# Mutations at an antibody interface with a small ubiquitin-related modifier

How can a binder complement a surface that mixes opposite charges, exposed loop backbone and hydrophobic strand residues? This site on the small ubiquitin-related modifier of *Erythranthe guttata* poses that problem to an antibody Fv. All structures and changes in binding here come from computation, not measurement.

Target: MSTSGEEENQKPIAQPGYVNIKVNSQDGKQVFFRINRNTPLKKLMCAYRAKESLDNSIVFLFNGGRIRETHTPDKLEMKDGDEIDAMSNQIGGATSTDHA

Starting Fv: VH: DVQLQESGPSLVKPSQTLSLTCSVTGDSSDNRHWSWIRKFPGNRLEYMGYVLYRGGAFYNPSLKSRISITRDTSKNQYYLDLNSVTTEDTATYYCANMSKYYWGQGTLVTVSA VL: DIVLTQSPATLSVTPGNSVSLSCRASQSENILIHWYQQKSHESPRLLIKYTSILLSGIPSRFRGRGRGTRFRLSINSVETEDFGMYFCQQWDKEHMTFGGGTKLEIK

Structure prediction before any mutation:
């Protein structure tokens, strides 16, 4: 039997490969991940939350846009060294002096 | 600095295809995300979609049946095709890199018989 | 899709006074709002990203804040260069939406 009839995830250029991604926290800490280009980013998101003892309130952004669990590095055309921002949904107002 | 310039016709007849080109010059080392946005009379902005360097495209669902955003990376050009236009498509059209916050100057396109 | 509703549509202010512009999102969790300024005859310019982070070169009189579905852009002591259109914007999944805009004009 073919797939469940929802969609076929056949990719004409789906080559095995990994990409190294940096995840930036609001406090400037970085966590590094190596993930297969065809793996949904849910795996990275869950691992980051577990490693940093965080809950589901964390939002992940790439190039300014919120990414979803079903996105893959390949669909977003990520390359080695690309950065994901992990941000809390409880962001307050800006201050005039953030480097003190 | 990166510069973006929209070009194409300023007048298009209803039912035709509106075709615009975004030409990008300057440092393009981080140019992986190119968007089209339009501003209607009355100052409402509408995001139309974007194309990635390798050709992946993402569209506003309201336009999905009539829009195509493509690229020619050898020319560093990005294209908007909007099919079956009506007078409601009259707007100023911008190309932009929403990740790096570069915007073109915009080009007014009028759809009129 | 997330609808962004900005109010008021027009805000008249005397330079030197402070203002606050409202942006409300339809029901959605974990939304972050970006704020653009567009002056006459210019392209939109990003002022604030991720609800509260000022971009480099933006005057500190601009401040963004909010959470949940309610967001505000504040301008302390409005200057003549601040008049123009202000848009809130969000990017969820592959889709962006803009608010309807607030025109800031001299009283």

Numbering is sequential along each chain. Binder residues are marked VH or VL, and unmarked residues belong to the target. Each trial mutates the reference, the best design so far, and is compared with it.

## Trial 1: VH G to N at position 56; VL N to K at 30, I to F at 31

These mutations are predicted to be harmless but bring no gain, so the reference stays. VH N56 adds hydrogen bonds to E77 and the K75 backbone. VL K30 trades a hydrogen bond with N89 for one with the backbone of target N56, and VL F31 only grazes the surface. Gains and losses may cancel.

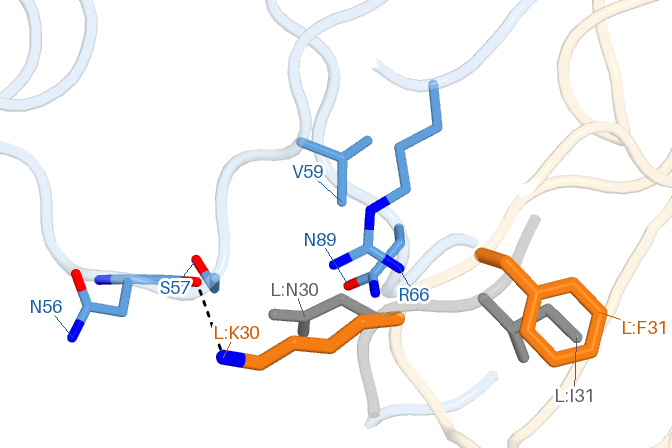
VL N to K at position 30 and I to F at 31 near target N56, R66 and N89, with old side chains gray, new ones orange and target residues blue. Throughout, dashed lines are the polar contacts of just the one model drawn; only those that persist from model to model count as bonds in the text.

## Trial 2: VL N to K at position 30, I to F at 31, K to S at 93

This set is expected to help and becomes the reference. VL K93 lies against the similarly charged R68, whereas serine hydrogen-bonds to H71 and the R66 backbone. VL F31 rests on R66. Since the other two mutations also occur in trial 1, relief of repulsion at VL position 93 is a plausible cause, though it is not isolated.

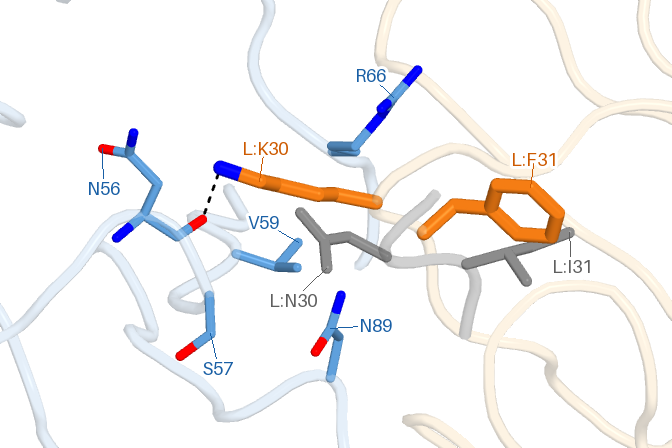
VL N to K at position 30 and I to F at 31, with target N56, V59 and R66.

## Trial 3: VH R to T at position 32, G to K at 56; VL L to I at 32

The result is a predicted loss. VH T32 gives up the salt bridge to D82, and VH K56 places a positive charge against K75. The binder moves and VH R54 loses its bonds to D74. Any of these could contribute.

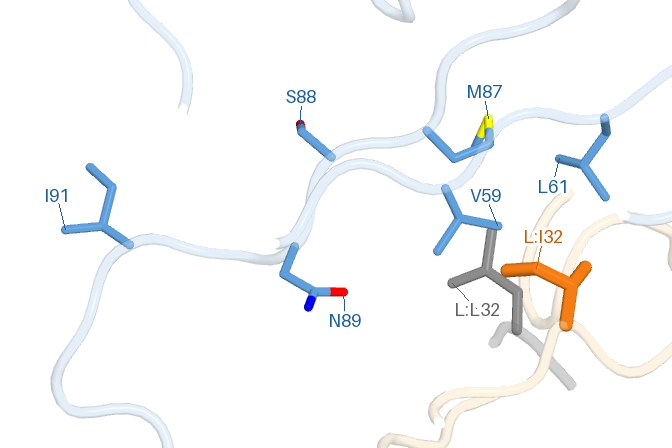
VL L to I at position 32, with V59, L61 and M87.

## Trial 4: VH G to N at position 56; VL T to A at 51, W to N at 91, M to Y at 96

Together these are predicted to boost binding, and all are kept. VL N91 replaces some tryptophan packing with a hydrogen bond to the G64 backbone, while VH N56 bonds to the backbone of D74 and K75. Small amides may suit such exposed peptide groups. VL Y96 only brushes G65, and VL A51 makes no lasting contact.

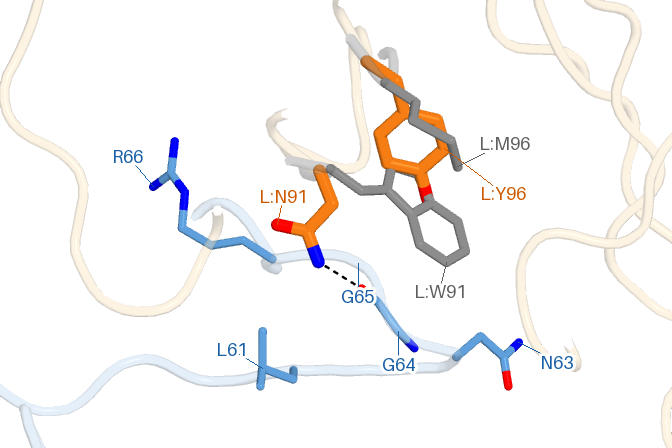
VL W to N at position 91 and M to Y at 96, with G64, G65 and R66.

## Trial 5: VL F to L at position 31, N to Q at 91, S to Q at 93, E to Y at 94

A large loss is predicted. The variant cannot be placed reliably, so its contacts are unknown. Tyrosine cannot reproduce the salt bridge from VL E94 to K75, and the longer glutamines may fit poorly against the G64–R66 backbone.

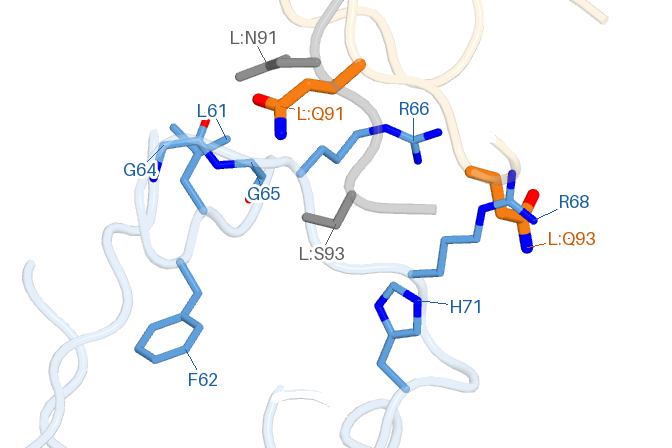
VL N to Q at position 91 and S to Q at 93 near G64–R66, overlaid on the reference pose.

## Trial 6: VH N to G at position 56; VL F to I at 31

These reversions leave predicted binding about level and are not kept. VH G56 loses the bonds to D74 and K75 but retains its backbone bond to E77. VL I31 gives up packing against S88 and N89. Neither larger side chain appears essential in this background.

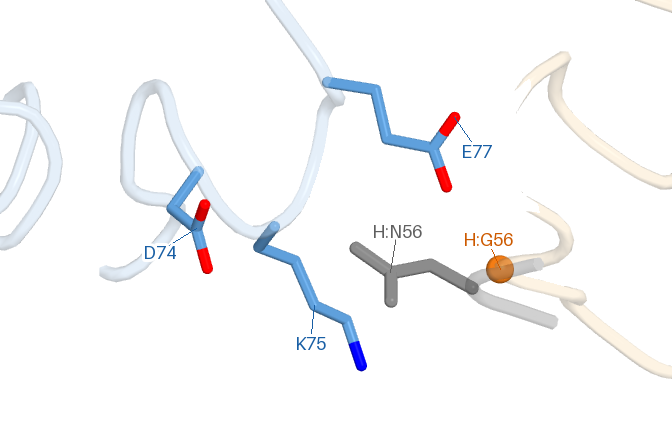
VH N to G at position 56, with D74, K75 and E77.

## Trial 7: VH R to G at position 32, Y to R at 53

The pair gives a predicted gain and is carried forward. VH G32 sheds both a salt bridge to D82 and a like-charge approach to K79. VH R53 keeps the backbone bond to E77 but itself lies near K79, so charge relief is an incomplete explanation. The benefit may come from repositioning, which brings VH H33 against N63 and lets VL Y50 bond to the G64 backbone.

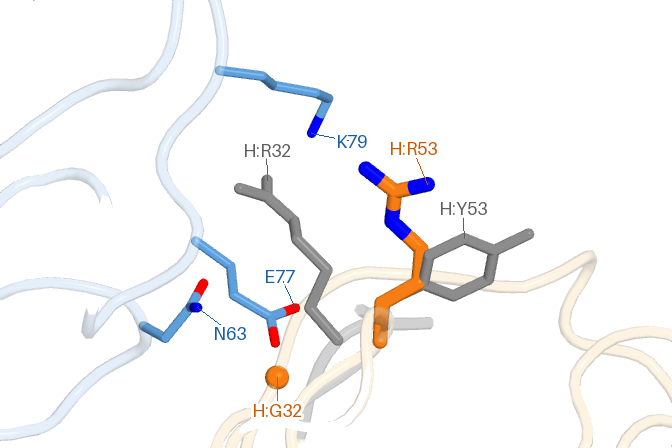
VH R to G at position 32 and Y to R at 53 near N63, E77 and K79, with the old binder overlaid on the new pose.

## Trial 8: VH L to F at position 52, R to Y at 53, G to D at 55; VL E to P at 94

This combination is expected to hurt greatly, and no reliable pose emerges. VL P94 cannot form the K75 salt bridge. VH D55 may repel E77, and VH F52 may crowd the place where leucine meets L76 and E77.

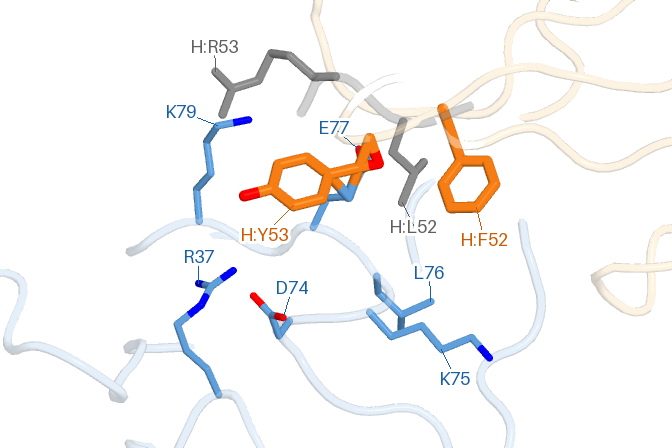
VH R to Y at position 53 and L to F at 52, with L76, E77 and K79.

## Trial 9: VH R to K at position 54, F to K at 58; VL S to T at 52

Binding is predicted to diminish sharply. VH K54 preserves the arginine's contacts and VL T52 meets G92, but VH K58 loses the ring's packing against K75 and L76. Replacing an aromatic group with a positive charge beside K75 is the likeliest cost.

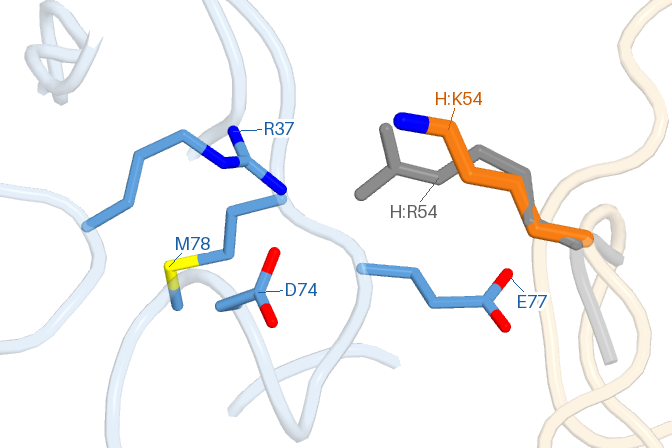
VH R to K at position 54, with R37, D74 and E77.

## Trial 10: VH S to D at position 29; VL F to I at 31, Y to V at 96

These changes are predicted to be harmful. In the reference, VL F31 now covers V59, M87, S88 and N89, whereas isoleucine only skims N89. VH D29 and VL V96 make no stable contact. The ring may matter more in this pose than in trial 6, although the accompanying mutations could also be responsible.

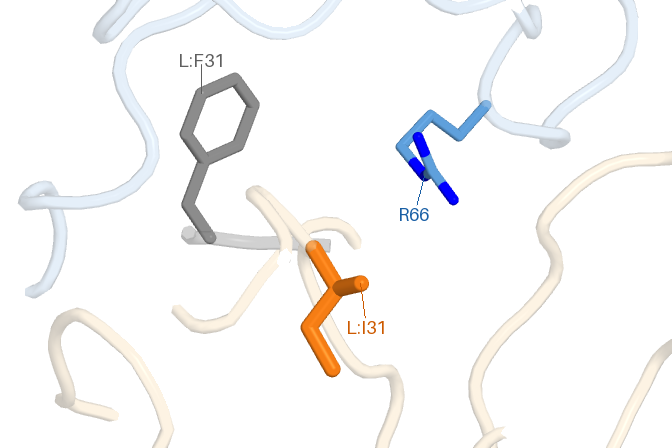
VL F to I at position 31 near R66, with the old binder overlaid on the new pose.

## Trial 11: VH R to Y at position 54, G to D at 55, S to R at 99; VL S to R at 93

The predicted loss is large. VL R93 restores a positive charge near R68, and both it and VL N91 lose their backbone pairing with R66. VH D55 also forfeits the backbone bond to E77. Disruption at both target loops probably outweighs the packing retained by VH Y54 and VH R99.

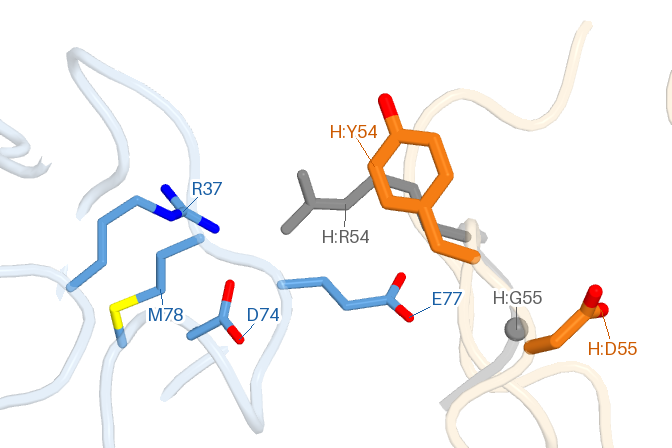
VH R to Y at position 54 and G to D at 55, with R37 and E77.

## Trial 12: VH S to E at position 99; VL I to L at 53

This pair is expected to hurt. VH E99 still touches N63 but lacks the serine's hydrogen bond to its backbone, suggesting that a short hydroxyl side chain fits better. VL L53 loses only a faint contact with G92.

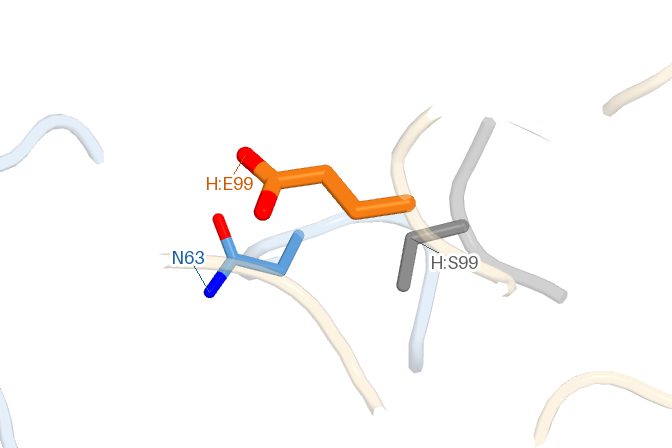
VH S to E at position 99, with N63.

## Trial 13: VH G to R at position 55; VL S to T at 52, N to R at 91

The predicted effect is neutral, and the reference stands. VH R55 keeps the backbone bond to E77, and VL R91 still bonds to G64 but loses the pairing with R66. As the binder shifts, a new salt bridge from VH R53 to D82 may offset lost contacts.

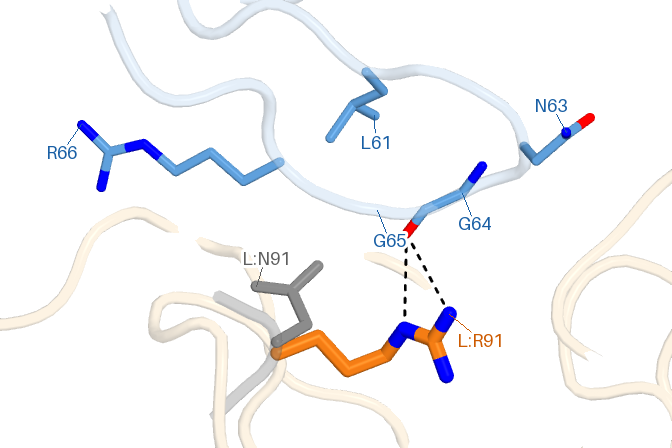
VL N to R at position 91, with G64, G65 and R66.

## Trial 14: VH R to H at position 54, Y to L at 102; VL Y to V at 50, N to Q at 91

The set is predicted to be very harmful. VL V50 retains contact with M87 but loses the tyrosine's packing against L61 and its bond to G64. VH H54 and VL Q91 preserve their hydrogen bonds, so suspicion falls on VL V50, though VH L102 could act indirectly.

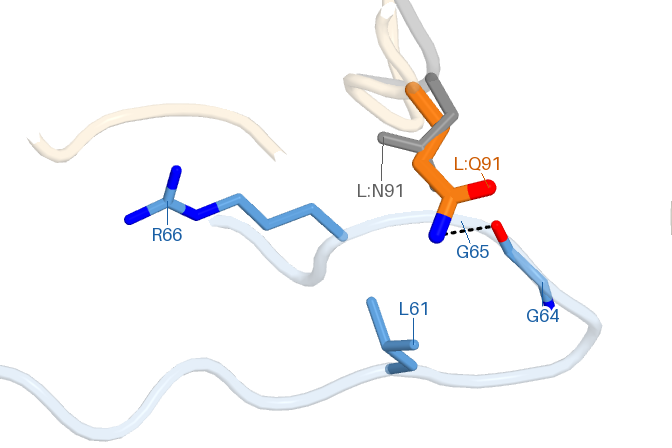
VL N to Q at position 91, with L61, G64 and R66.

## Trial 15: VH S to L at position 99; VL L to I at 32, N to Q at 91, D to W at 92

These mutations are expected to diminish binding greatly. VL W92 lies against R66 but cannot replace the aspartate's salt bridges to R66 and R68. VH L99 and VL Q91 lose hydrogen bonds to the target backbone, and VL I32 makes little contact. The cost is probably shared.

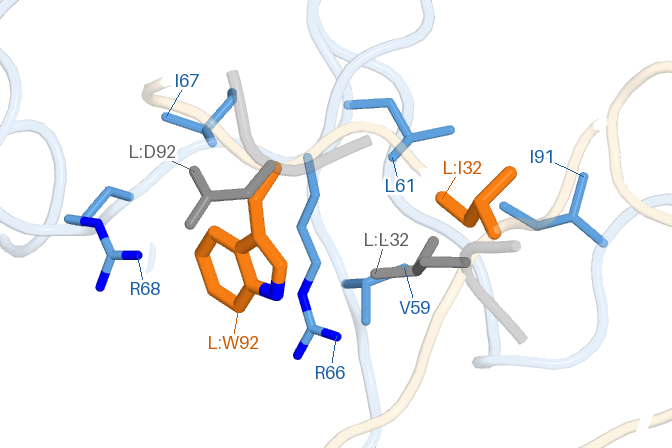
VL D to W at position 92 and L to I at 32, with V59, R66 and R68.

## Trial 16: VH G to N at position 32, Y to E at 101; VL S to Q at 56

The outcome is a large predicted loss. Direct contacts do not explain it, since these positions hardly touch the target before or after. An indirect effect is possible, as the binder shifts and loses VH H33 packing and the hydrogen bonds from VH S99 to N63 and VL Y50 to G64.

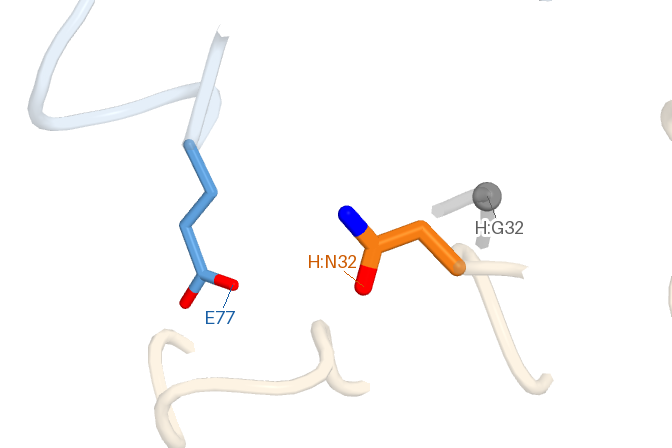
VH G to N at position 32 near E77, with the old binder overlaid on the new pose.

## The resulting design and what the target favors

The best design is that of trial 7, which also carries the mutations of trials 2 and 4. It is predicted to bind far better than the start, with a confidently modelled interface.

Final Fv: VH: DVQLQESGPSLVKPSQTLSLTCSVTGDSSDNGHWSWIRKFPGNRLEYMGYVLRRGNAFYNPSLKSRISITRDTSKNQYYLDLNSVTTEDTATYYCANMSKYYWGQGTLVTVSA VL: DIVLTQSPATLSVTPGNSVSLSCRASQSEKFLIHWYQQKSHESPRLLIKYASILLSGIPSRFRGRGRGTRFRLSINSVETEDFGMYFCQQNDSEHYTFGGGTKLEIK

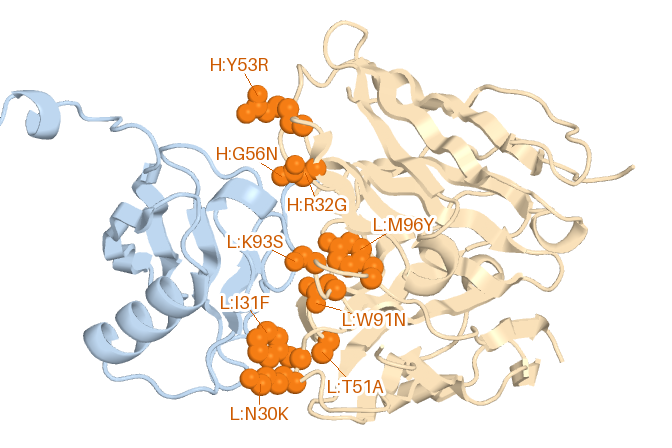
The final complex, with the target pale blue, the binder pale orange and side chains that differ from the start as orange spheres.

The predictions favor hydrogen bonds to the exposed N63–R66 backbone, supplied by small polar residues at VH S99, VL S93 and VL N91, although the last can tolerate arginine. Acidic VL D92 and VL E94 complement R66, R68 and K75. Aromatic VL F31 and VL Y50 cover the V59, L61 and M87 patch, while hydrophobic VH L52 and VH F58 meet L76. VH positions 53–56 hold E77 largely through their backbone and allow some side-chain variety.

The predictions disfavor positive charge at VL position 93 or VH position 58, aspartate at VH position 55, larger residues at VH position 99, and removal of the acidic pair or VL Y50. Because every trial combines mutations, these preferences for single positions remain inferences.